Mutating a minibinder against YybR

The target was the bacterial putative HTH-type transcriptional regulator YybR: MPTHQASIKKSGEKLVDKIKRGDVLEKECPSREILRNVTSKWGVLTLLALYGGDSARFSVLRRRVSGISEKMLSQTLQALEADGFIKRTAYQVTPLHVEYSLTIMGEEVAARILELAGWIEVNVPDILEHRQAYQAQNETV

The starting design was a 93-residue minibinder: GDDEEEAEIMAAAREYAAKAKAVENGESDDDMSVEDKMVIIQDKVLDAVEKLLALGKKKSIVRIYKLLKNAGLEELTEVAKSFMELNGISEDQ

Here is the predicted structure of the unmutated complex.
């Protein structure tokens, strides 16, 4: 999937038309489920925890993704592995263990997620200012 | 302190063994696959023995190995055993 809303104005064939034809806005399209898996809270955080680093064991990831339950991390890893973003490697060397790492495709999607997270971080002050103004305008007391 | 942390790790290791037996017996009540459950438990055992090594508690690592061996948990026993071999820890310690 190419770019988000902000780039629509620049494409020759409008990105809006590609998205509509390419299914992400359609209820039944496969890209919706893929998008959900990589943009969910735990999907985002798991991908970022693995980005740019070496492989990691489950307990290491759970510590890096603060607040995630064991079940939720397992489900997140399974979904991302099924979509080809993460690989599980069983090491038969001492000590015996399993590690998770990003595939090439996982590195690519994590980089895009990191760009989104970076944009949010830069814009937090403006966003919070707008949120606070909105809340103040809508309060009656 | 170190002794309190050790006690917590040892209590958790007993729980890991019990959970592993439940998984092998088909008694686990969640929807994860048997394979995924065992990978998680294996990783917890490894994490436990690593923490004990950092605390200097080699005897407790041997106790975990014996706990797993006595429970007949072959794959978990091999995780603990291979960790002990890597770190020069003897069963007789």
């Amino acid at each position: 999937m190419p770019t988000h809303q902000a780039s629509i104005k620049k494409s020759g064939e409008k990105l809006v038309d590609k998205i509509k034809r390419g299914d992400v806005l359609e209820k039944e399209c496969p890209s919706r489920e893929i998008l959900r898996n990589v943009t969910s809270k735990w999907g985002v955080l798991t991908l970022l925890a693995l980005y740019g680093g070496d492989s990691a064991r489950f307990s290491v990831l759970r510590r890096r993704v603060s607040g995630i339950s064991e079940k939720m991390l397992s489900q997140t890893l399974q979904a991302l592995e099924a979509d080809g973003f993460i690989k599980r490697t069983a090491y038969q060397v001492t000590p015996l263990h399993v590690e998770y790492s990003l595939t090439i495709m996982g590195e690519e999607v994590a980089a895009r997620i990191l760009e989104l997270a970076g944009w949010i971080e830069v814009n937090v002050p403006d966003i919070l200012e707008h949120r606070q103004a909105y809340q103040a305008q809508n309060e009656t007391v | 302190g170190d002794d309190e942390e050790e006690a917590e790790i040892m209590a958790a290791a007993r729980e890991y063994a019990a959970k592993a037996k439940a998984v092998e017996n088909g008694e686990s009540d969640d929807d994860m696959s048997v394979e995924d459950k065992m990978v998680i438990i294996q990783d917890k055992v490894l994490d436990a023995v690593e923490k004990l090594l950092a605390l200097g508690k080699k005897k407790s690592i041997v106790r975990i190995y014996k706990l797993l061996k006595n429970a007949g948990l072959e794959e978990l026993t091999e995780v603990a055993k291979s960790f002990m071999e890597l770190n020069g820890i003897s069963e007789d310690q």

However plausible they seem, the structures and binding effects described here were all computed, not measured.

1. The first candidate combined D47Y and E50L, and predicted binding was greatly reduced. In the starting design, both acids sat on the binder's second helix and formed salt bridges with the target's Arg57, and Asp47 also paired with its Arg63. With tyrosine and leucine there, the binder could not be placed reliably, probably because neither offered the arginines a negative charge.

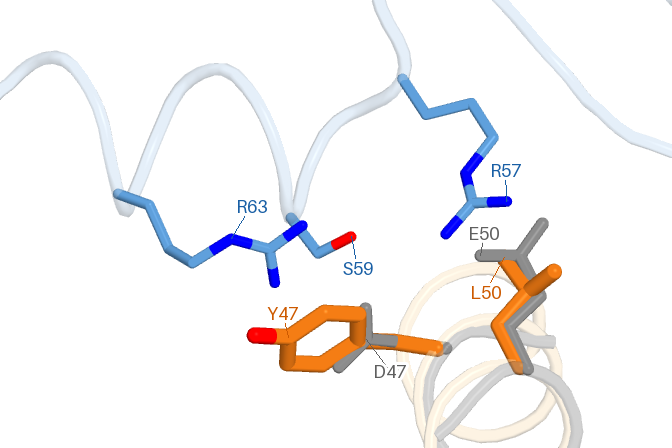
D47Y and E50L, overlaid on the starting pose near target Arg57, Ser59 and Arg63, with old side chains in gray, new ones in orange and target residues in blue. The close-ups each come from a single predicted structure, whose polar contacts are dashed; the text follows the consensus of the predictions, so the two can differ.

2. Next came L46S with E50Y, a pair expected to reduce affinity. Leu46, also on the second helix, had rested against the target's Arg57, Pro95 and His97. No dependable complex emerged, but serine presumably covered less of that surface, while tyrosine gave up the salt bridge to Arg57.

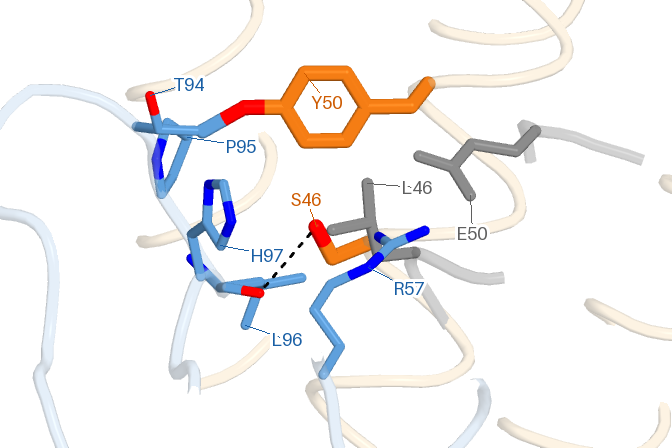
L46S and E50Y beside target Arg57, Pro95 and His97.

3. With D43N and K44S, predicted binding was sharply reduced. On the second helix, Asp43 had nestled against target Arg57, Phe58 and Ser59, forming a salt bridge with the arginine and hydrogen bonds with the serine. Its neighbor Lys44 had paired with target Glu70. The new arrangement was uncertain, though removing both charges may have cost more than the neutral side chains could return.

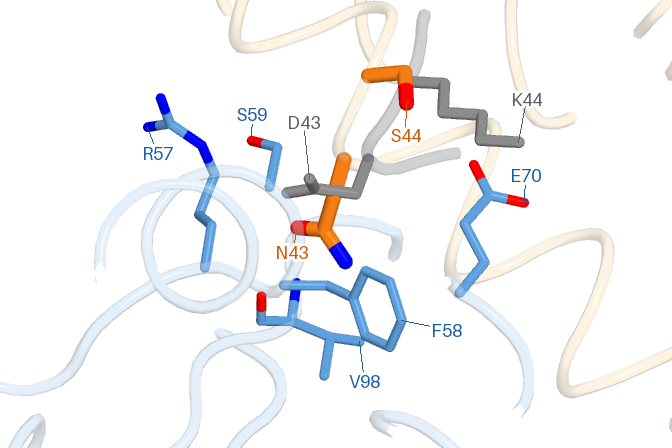
D43N and K44S with target Arg57, Phe58, Ser59 and Glu70.

4. A candidate carrying D47R and S82T was expected to reduce affinity substantially. Arginine put a positive charge where Asp47 had faced the target's Arg57 and Arg63, making repulsion a likely cause. However, Ser82 on the fourth helix had hydrogen bonded to the backbone of target Leu96, and without a trustworthy structure, harm from the branched threonine could not be excluded.

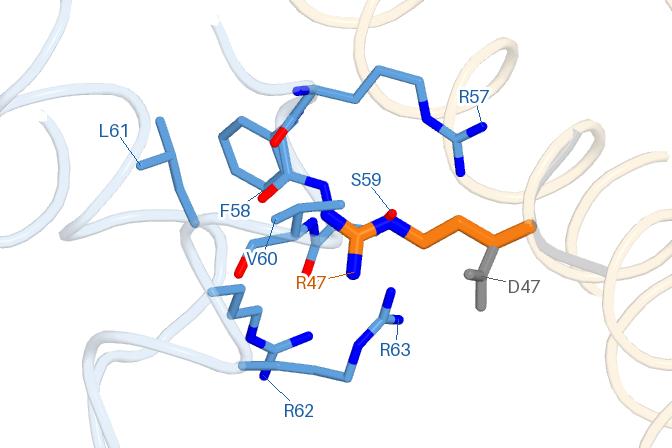
D47R overlaid on the starting pose, near target Arg57, Ser59, Arg62 and Arg63.

5. Pairing M32I with S82D reduced predicted binding. Met32, in a binder loop, had touched target Ser74, and Ser82 had lain against target Thr94 and Leu96. The model did not settle on a binding mode. Aspartate may have been ill suited to that uncharged loop, or isoleucine may have lacked methionine's reach.

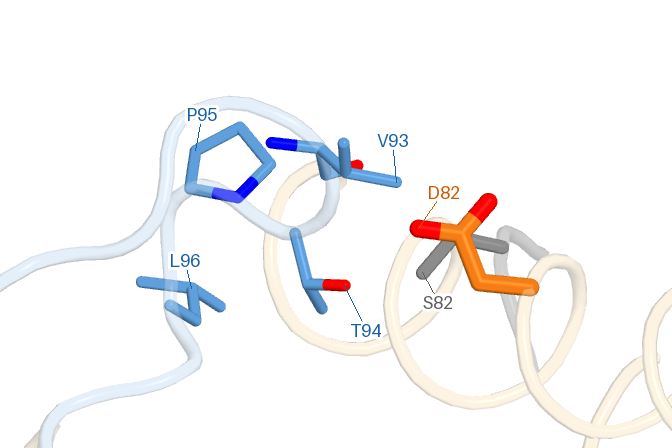
S82D beside target Val93, Thr94, Pro95 and Leu96.

6. The mutations D47N and E50R left predicted binding much reduced. The acids that had paired with target Arg57 and Arg63 became a neutral amide and a positive side chain, and the binder's position became doubtful. As in the first candidate, the result suggested that this basic patch favored negative partners.

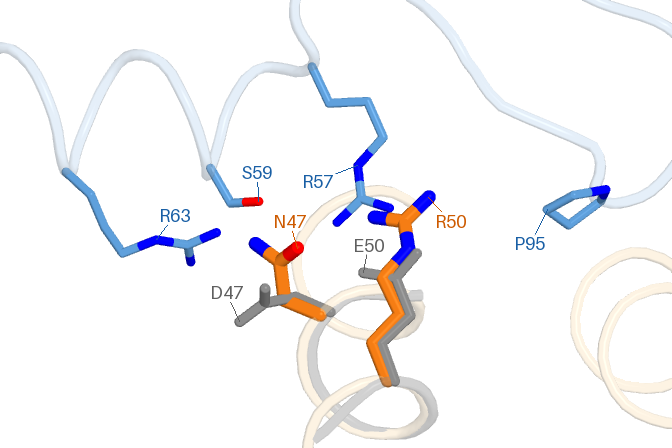
D47N and E50R overlaid on the starting pose, near target Arg57, Ser59 and Arg63.

7. After D31F alone, predicted binding was essentially unchanged. The binder's loop residue Asp31 had leaned on target Lys71, and phenylalanine kept that contact while also reaching target Gln75. The added contact brought no evident benefit, so the starting sequence remained the working design.

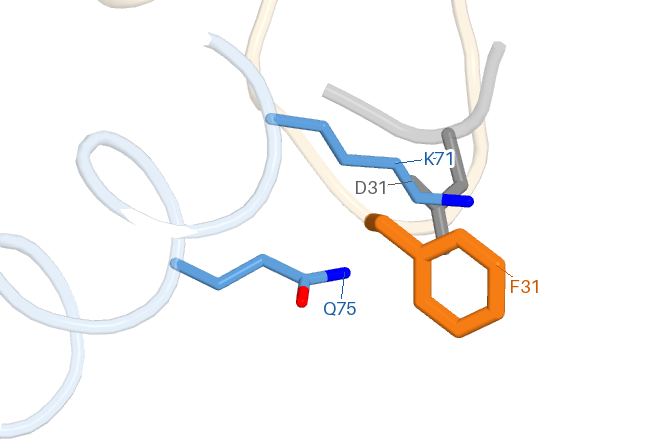
D31F with target Lys71 and Gln75.

8. Combining D43S with K44Y greatly improved predicted binding, and this candidate became the working design. Ser43 gave up the salt bridge to target Arg57 but stayed against Arg57, Phe58 and Ser59. It hydrogen bonded to Arg57 through its own backbone, to the backbones of Phe58 and Ser59, and to the Ser59 side chain. Tyr44 traded the salt bridge with target Glu70 for packing against Ser59 and a hydrogen bond to target Arg62. The binder's Asp47 also gained a hydrogen bond to Ser59. A small hydroxyl side chain beside a long aromatic one may have allowed a closer fit, though their separate shares were unknown.

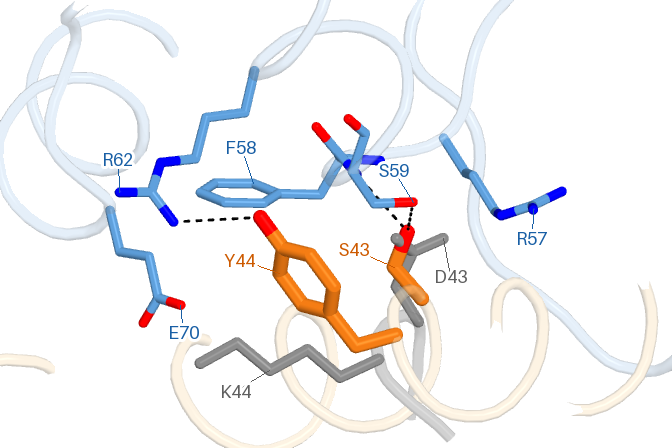
D43S and K44Y among target Arg57, Phe58, Ser59, Arg62 and Glu70.

9. The conservative mutations E50D and V79I were expected to reduce affinity. Asp50 still paired with target Arg57, and Ile79, on the fourth helix, met target Leu96 as valine had. Elsewhere, however, the binder's Asp36 lost its salt bridge to target Arg88, and Ser43 lost its packing and backbone hydrogen bond with Arg57. Small changes in side-chain size had apparently shifted the wider interface.

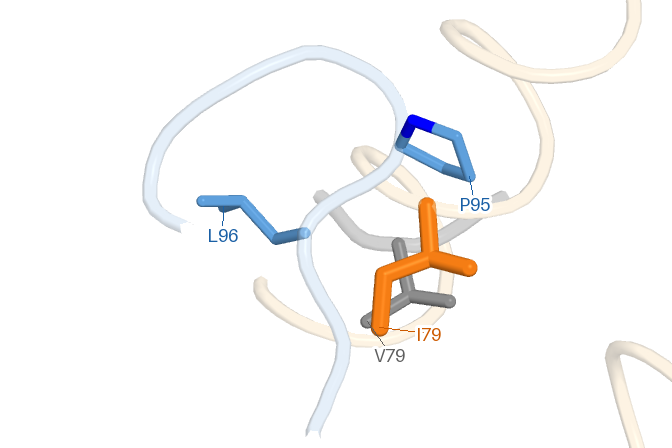
V79I next to target Pro95 and Leu96.

10. When I40N and F83I were introduced, predicted binding was severely reduced. Ile40, on the second helix, had packed against target Phe58 and Glu70, whereas Phe83, on the fourth, had only grazed target Thr94 and Pro95. No reliable structure was obtained, but placing a polar amide against the Phe58 ring seemed a plausible cause. Losing Phe83 could also have disturbed the binder's own packing.

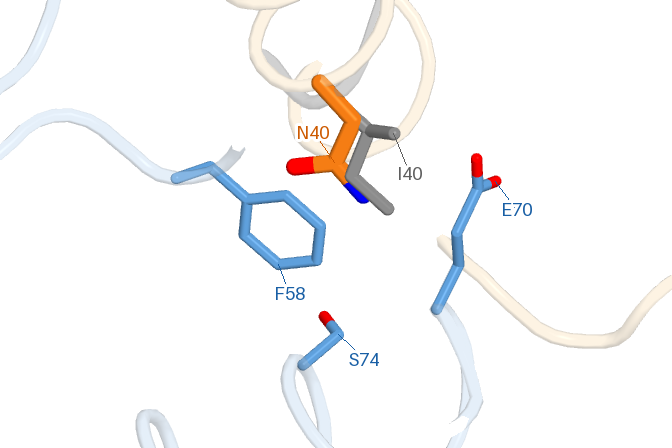
I40N with target Phe58, Glu70 and Ser74.

11. On the fourth helix, E78F and S82L together strongly reduced predicted binding. Glu78 had brushed target Leu96, and phenylalanine found no lasting partner. Leu82 touched target Pro95, giving up serine's contact with Thr94 and its hydrogen bond to the Leu96 backbone. The salt bridge from binder Asp36 to target Arg88 also disappeared, so the added bulk may have displaced the binder.

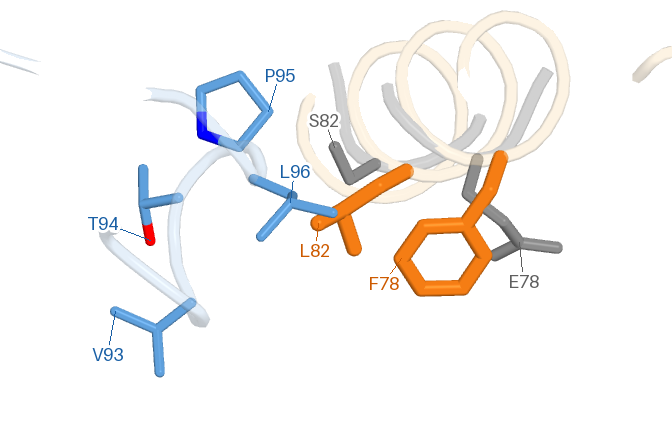
E78F and S82L beside target Thr94, Pro95 and Leu96.

12. The single mutation Y44I was expected to reduce affinity by a wide margin. Tyrosine had lain against target Ser59 and hydrogen bonded to target Arg62, while isoleucine yielded no convincing complex. This isolated the value of Tyr44, which probably lay in the reach of its ring and hydroxyl group.

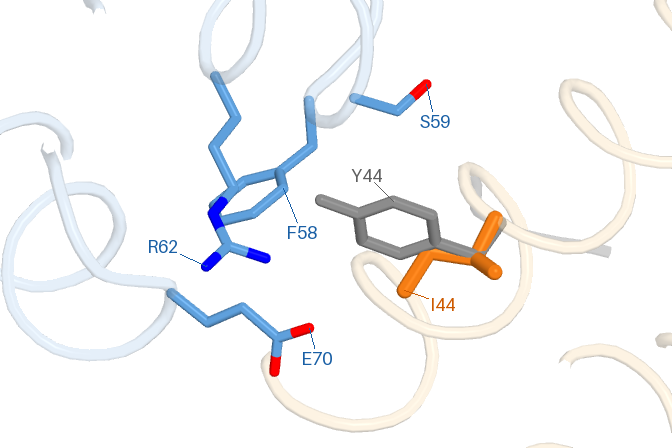
Y44I near target Phe58, Ser59, Arg62 and Glu70.

13. With L46F and D47F, predicted binding was greatly reduced. Leu46 had fitted against target Arg57, Pro95 and His97, and Asp47 had engaged target Arg57, Ser59 and Arg63. The rings could not be located with confidence, but they may have crowded the site, and Phe47 could supply neither salt bridges nor a side-chain hydrogen bond.

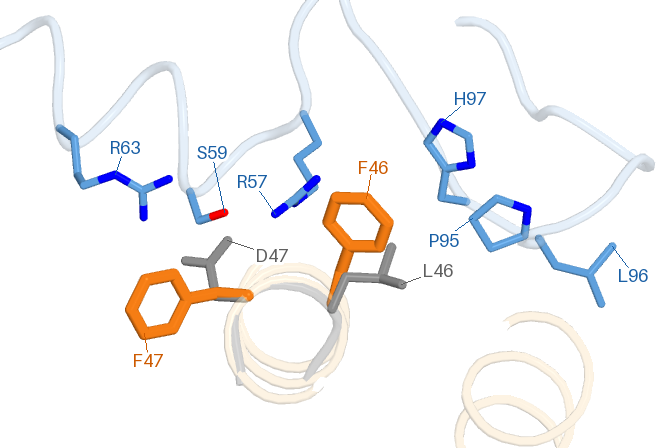
L46F and D47F overlaid on the working design's pose, near target Arg57, Arg63, Pro95 and His97.

14. Back in the binder's loop, D31E left predicted binding about the same. In the working design Asp31 formed a salt bridge with target Lys71, whereas the longer glutamate only skimmed Lys71 and Gln75. That bridge therefore seemed to matter little, and the mutation was not kept.

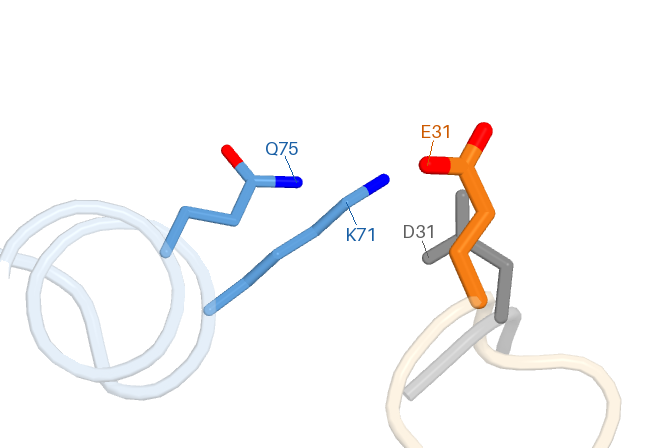
D31E with target Lys71 and Gln75.

15. For S43I with S82L, the expectation was a large reduction in affinity. The binder's serines had hydrogen bonded to the target backbone, Ser43 at Phe58 and Ser59, and Ser82 at Leu96. Both replacements were larger and lacked a hydroxyl, which might explain why the binding mode was left unresolved.

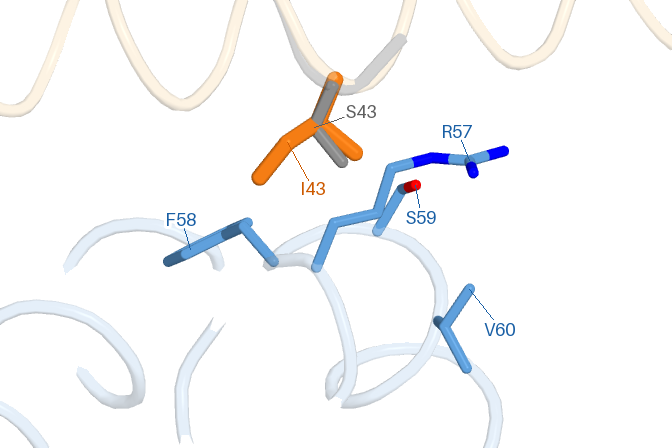
S43I overlaid on the working design's pose, beside target Arg57, Phe58 and Ser59.

16. On the first helix, K19R improved predicted binding and was carried into the working design. Lys19 had made no consistent contact, but arginine formed a salt bridge with target Glu70. The binder's Tyr44 also gained packing and a hydrogen bond with Glu70. The broad guanidinium group may have reached the glutamate more readily and held it where tyrosine could share it.

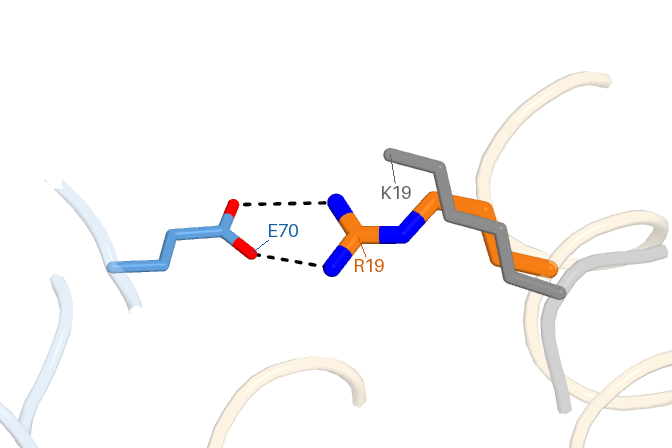
K19R with target Glu70.

17. Tried alone, S43W drastically reduced predicted binding. Serine had been tucked against target Arg57, Phe58 and Ser59 within a set of hydrogen bonds, and tryptophan gave no credible placement. Most likely there was too little room for an indole ring.

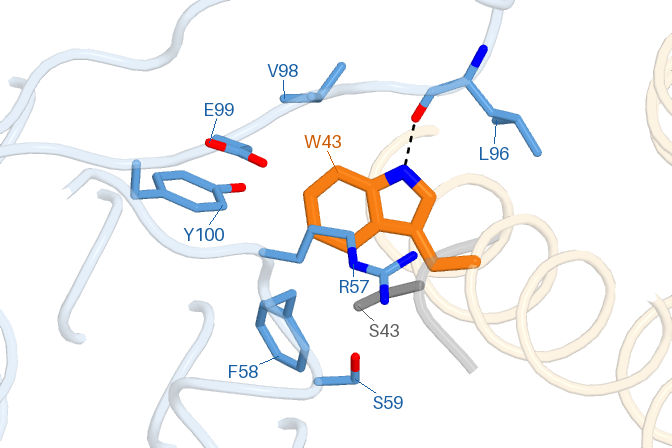
S43W among target Arg57, Phe58, Ser59, Val98 and Tyr100.

18. Together, E35W and L86A were expected to enhance affinity, and both joined the working design. On the second helix, Glu35 had paired with target Arg88, whereas tryptophan lay against target Pro95 and Leu96. Binder Met38 and Leu76 gained contacts with Leu96, and Val79 with target Thr94, while Met32 lost one with target Lys71. Position 86, on the fourth helix, had no stable contact just before or after the change. Better nonpolar coverage of the target loop was a reasonable explanation, although neither mutation was tested alone.

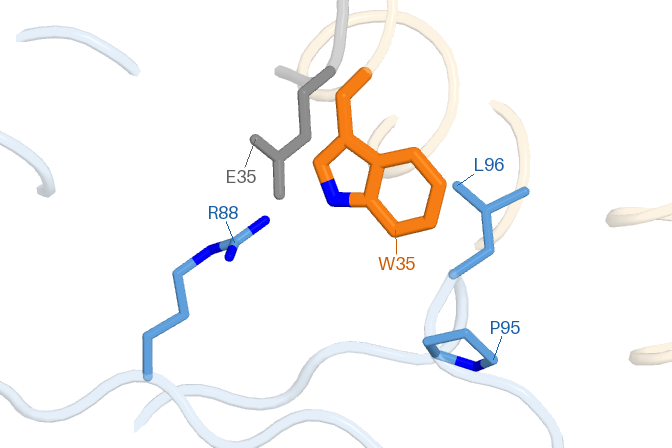
E35W with target Arg88, Pro95 and Leu96.

The best design overall carried K19R, E35W, D43S, K44Y and L86A, and its predicted binding was greatly improved over the start, with a confidently modelled interface. Its sequence was: GDDEEEAEIMAAAREYAARAKAVENGESDDDMSVWDKMVIIQSYVLDAVEKLLALGKKKSIVRIYKLLKNAGLEELTEVAKSFMEANGISEDQ

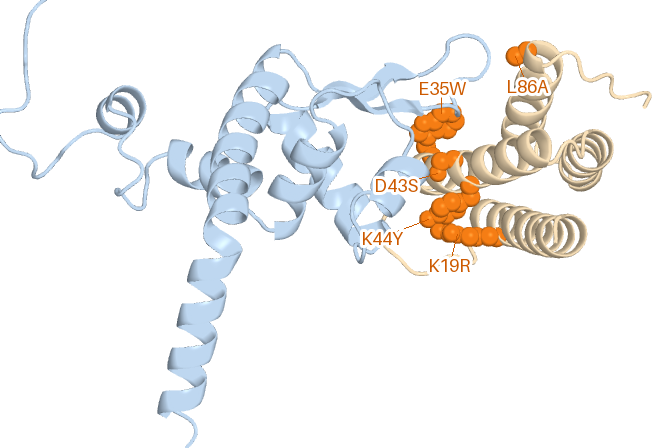
The final complex, with the target in pale blue, the binder in pale orange and the side chains that differ from the start as orange spheres.

The predictions favored an interface carried by the binder's second helix. At its center were a small, hydrogen-bonding serine at position 43, against target Arg57, Phe58 and Ser59, and a tyrosine at 44, reaching target Arg62 and Glu70. Arginine at binder position 19 gave Glu70 a charged partner. On the less direct evidence of paired mutations, they also favored Asp47 and Glu50 facing the target's arginines, nonpolar Ile40 against target Phe58, and Leu46 against target Arg57 and His97. Trp35, introduced alongside Ala86, covered target Pro95 and Leu96, while binder Asp36 kept its salt bridge to target Arg88.

The predictions disfavored bulk at binder position 43 and isoleucine at 44. Predicted binding was also reduced by every pair that removed the negative charge at 47 or 50, made 40 or 46 polar, or replaced Ser82, and even by the mild E50D and V79I. At loop position 31, neither replacement made an appreciable difference.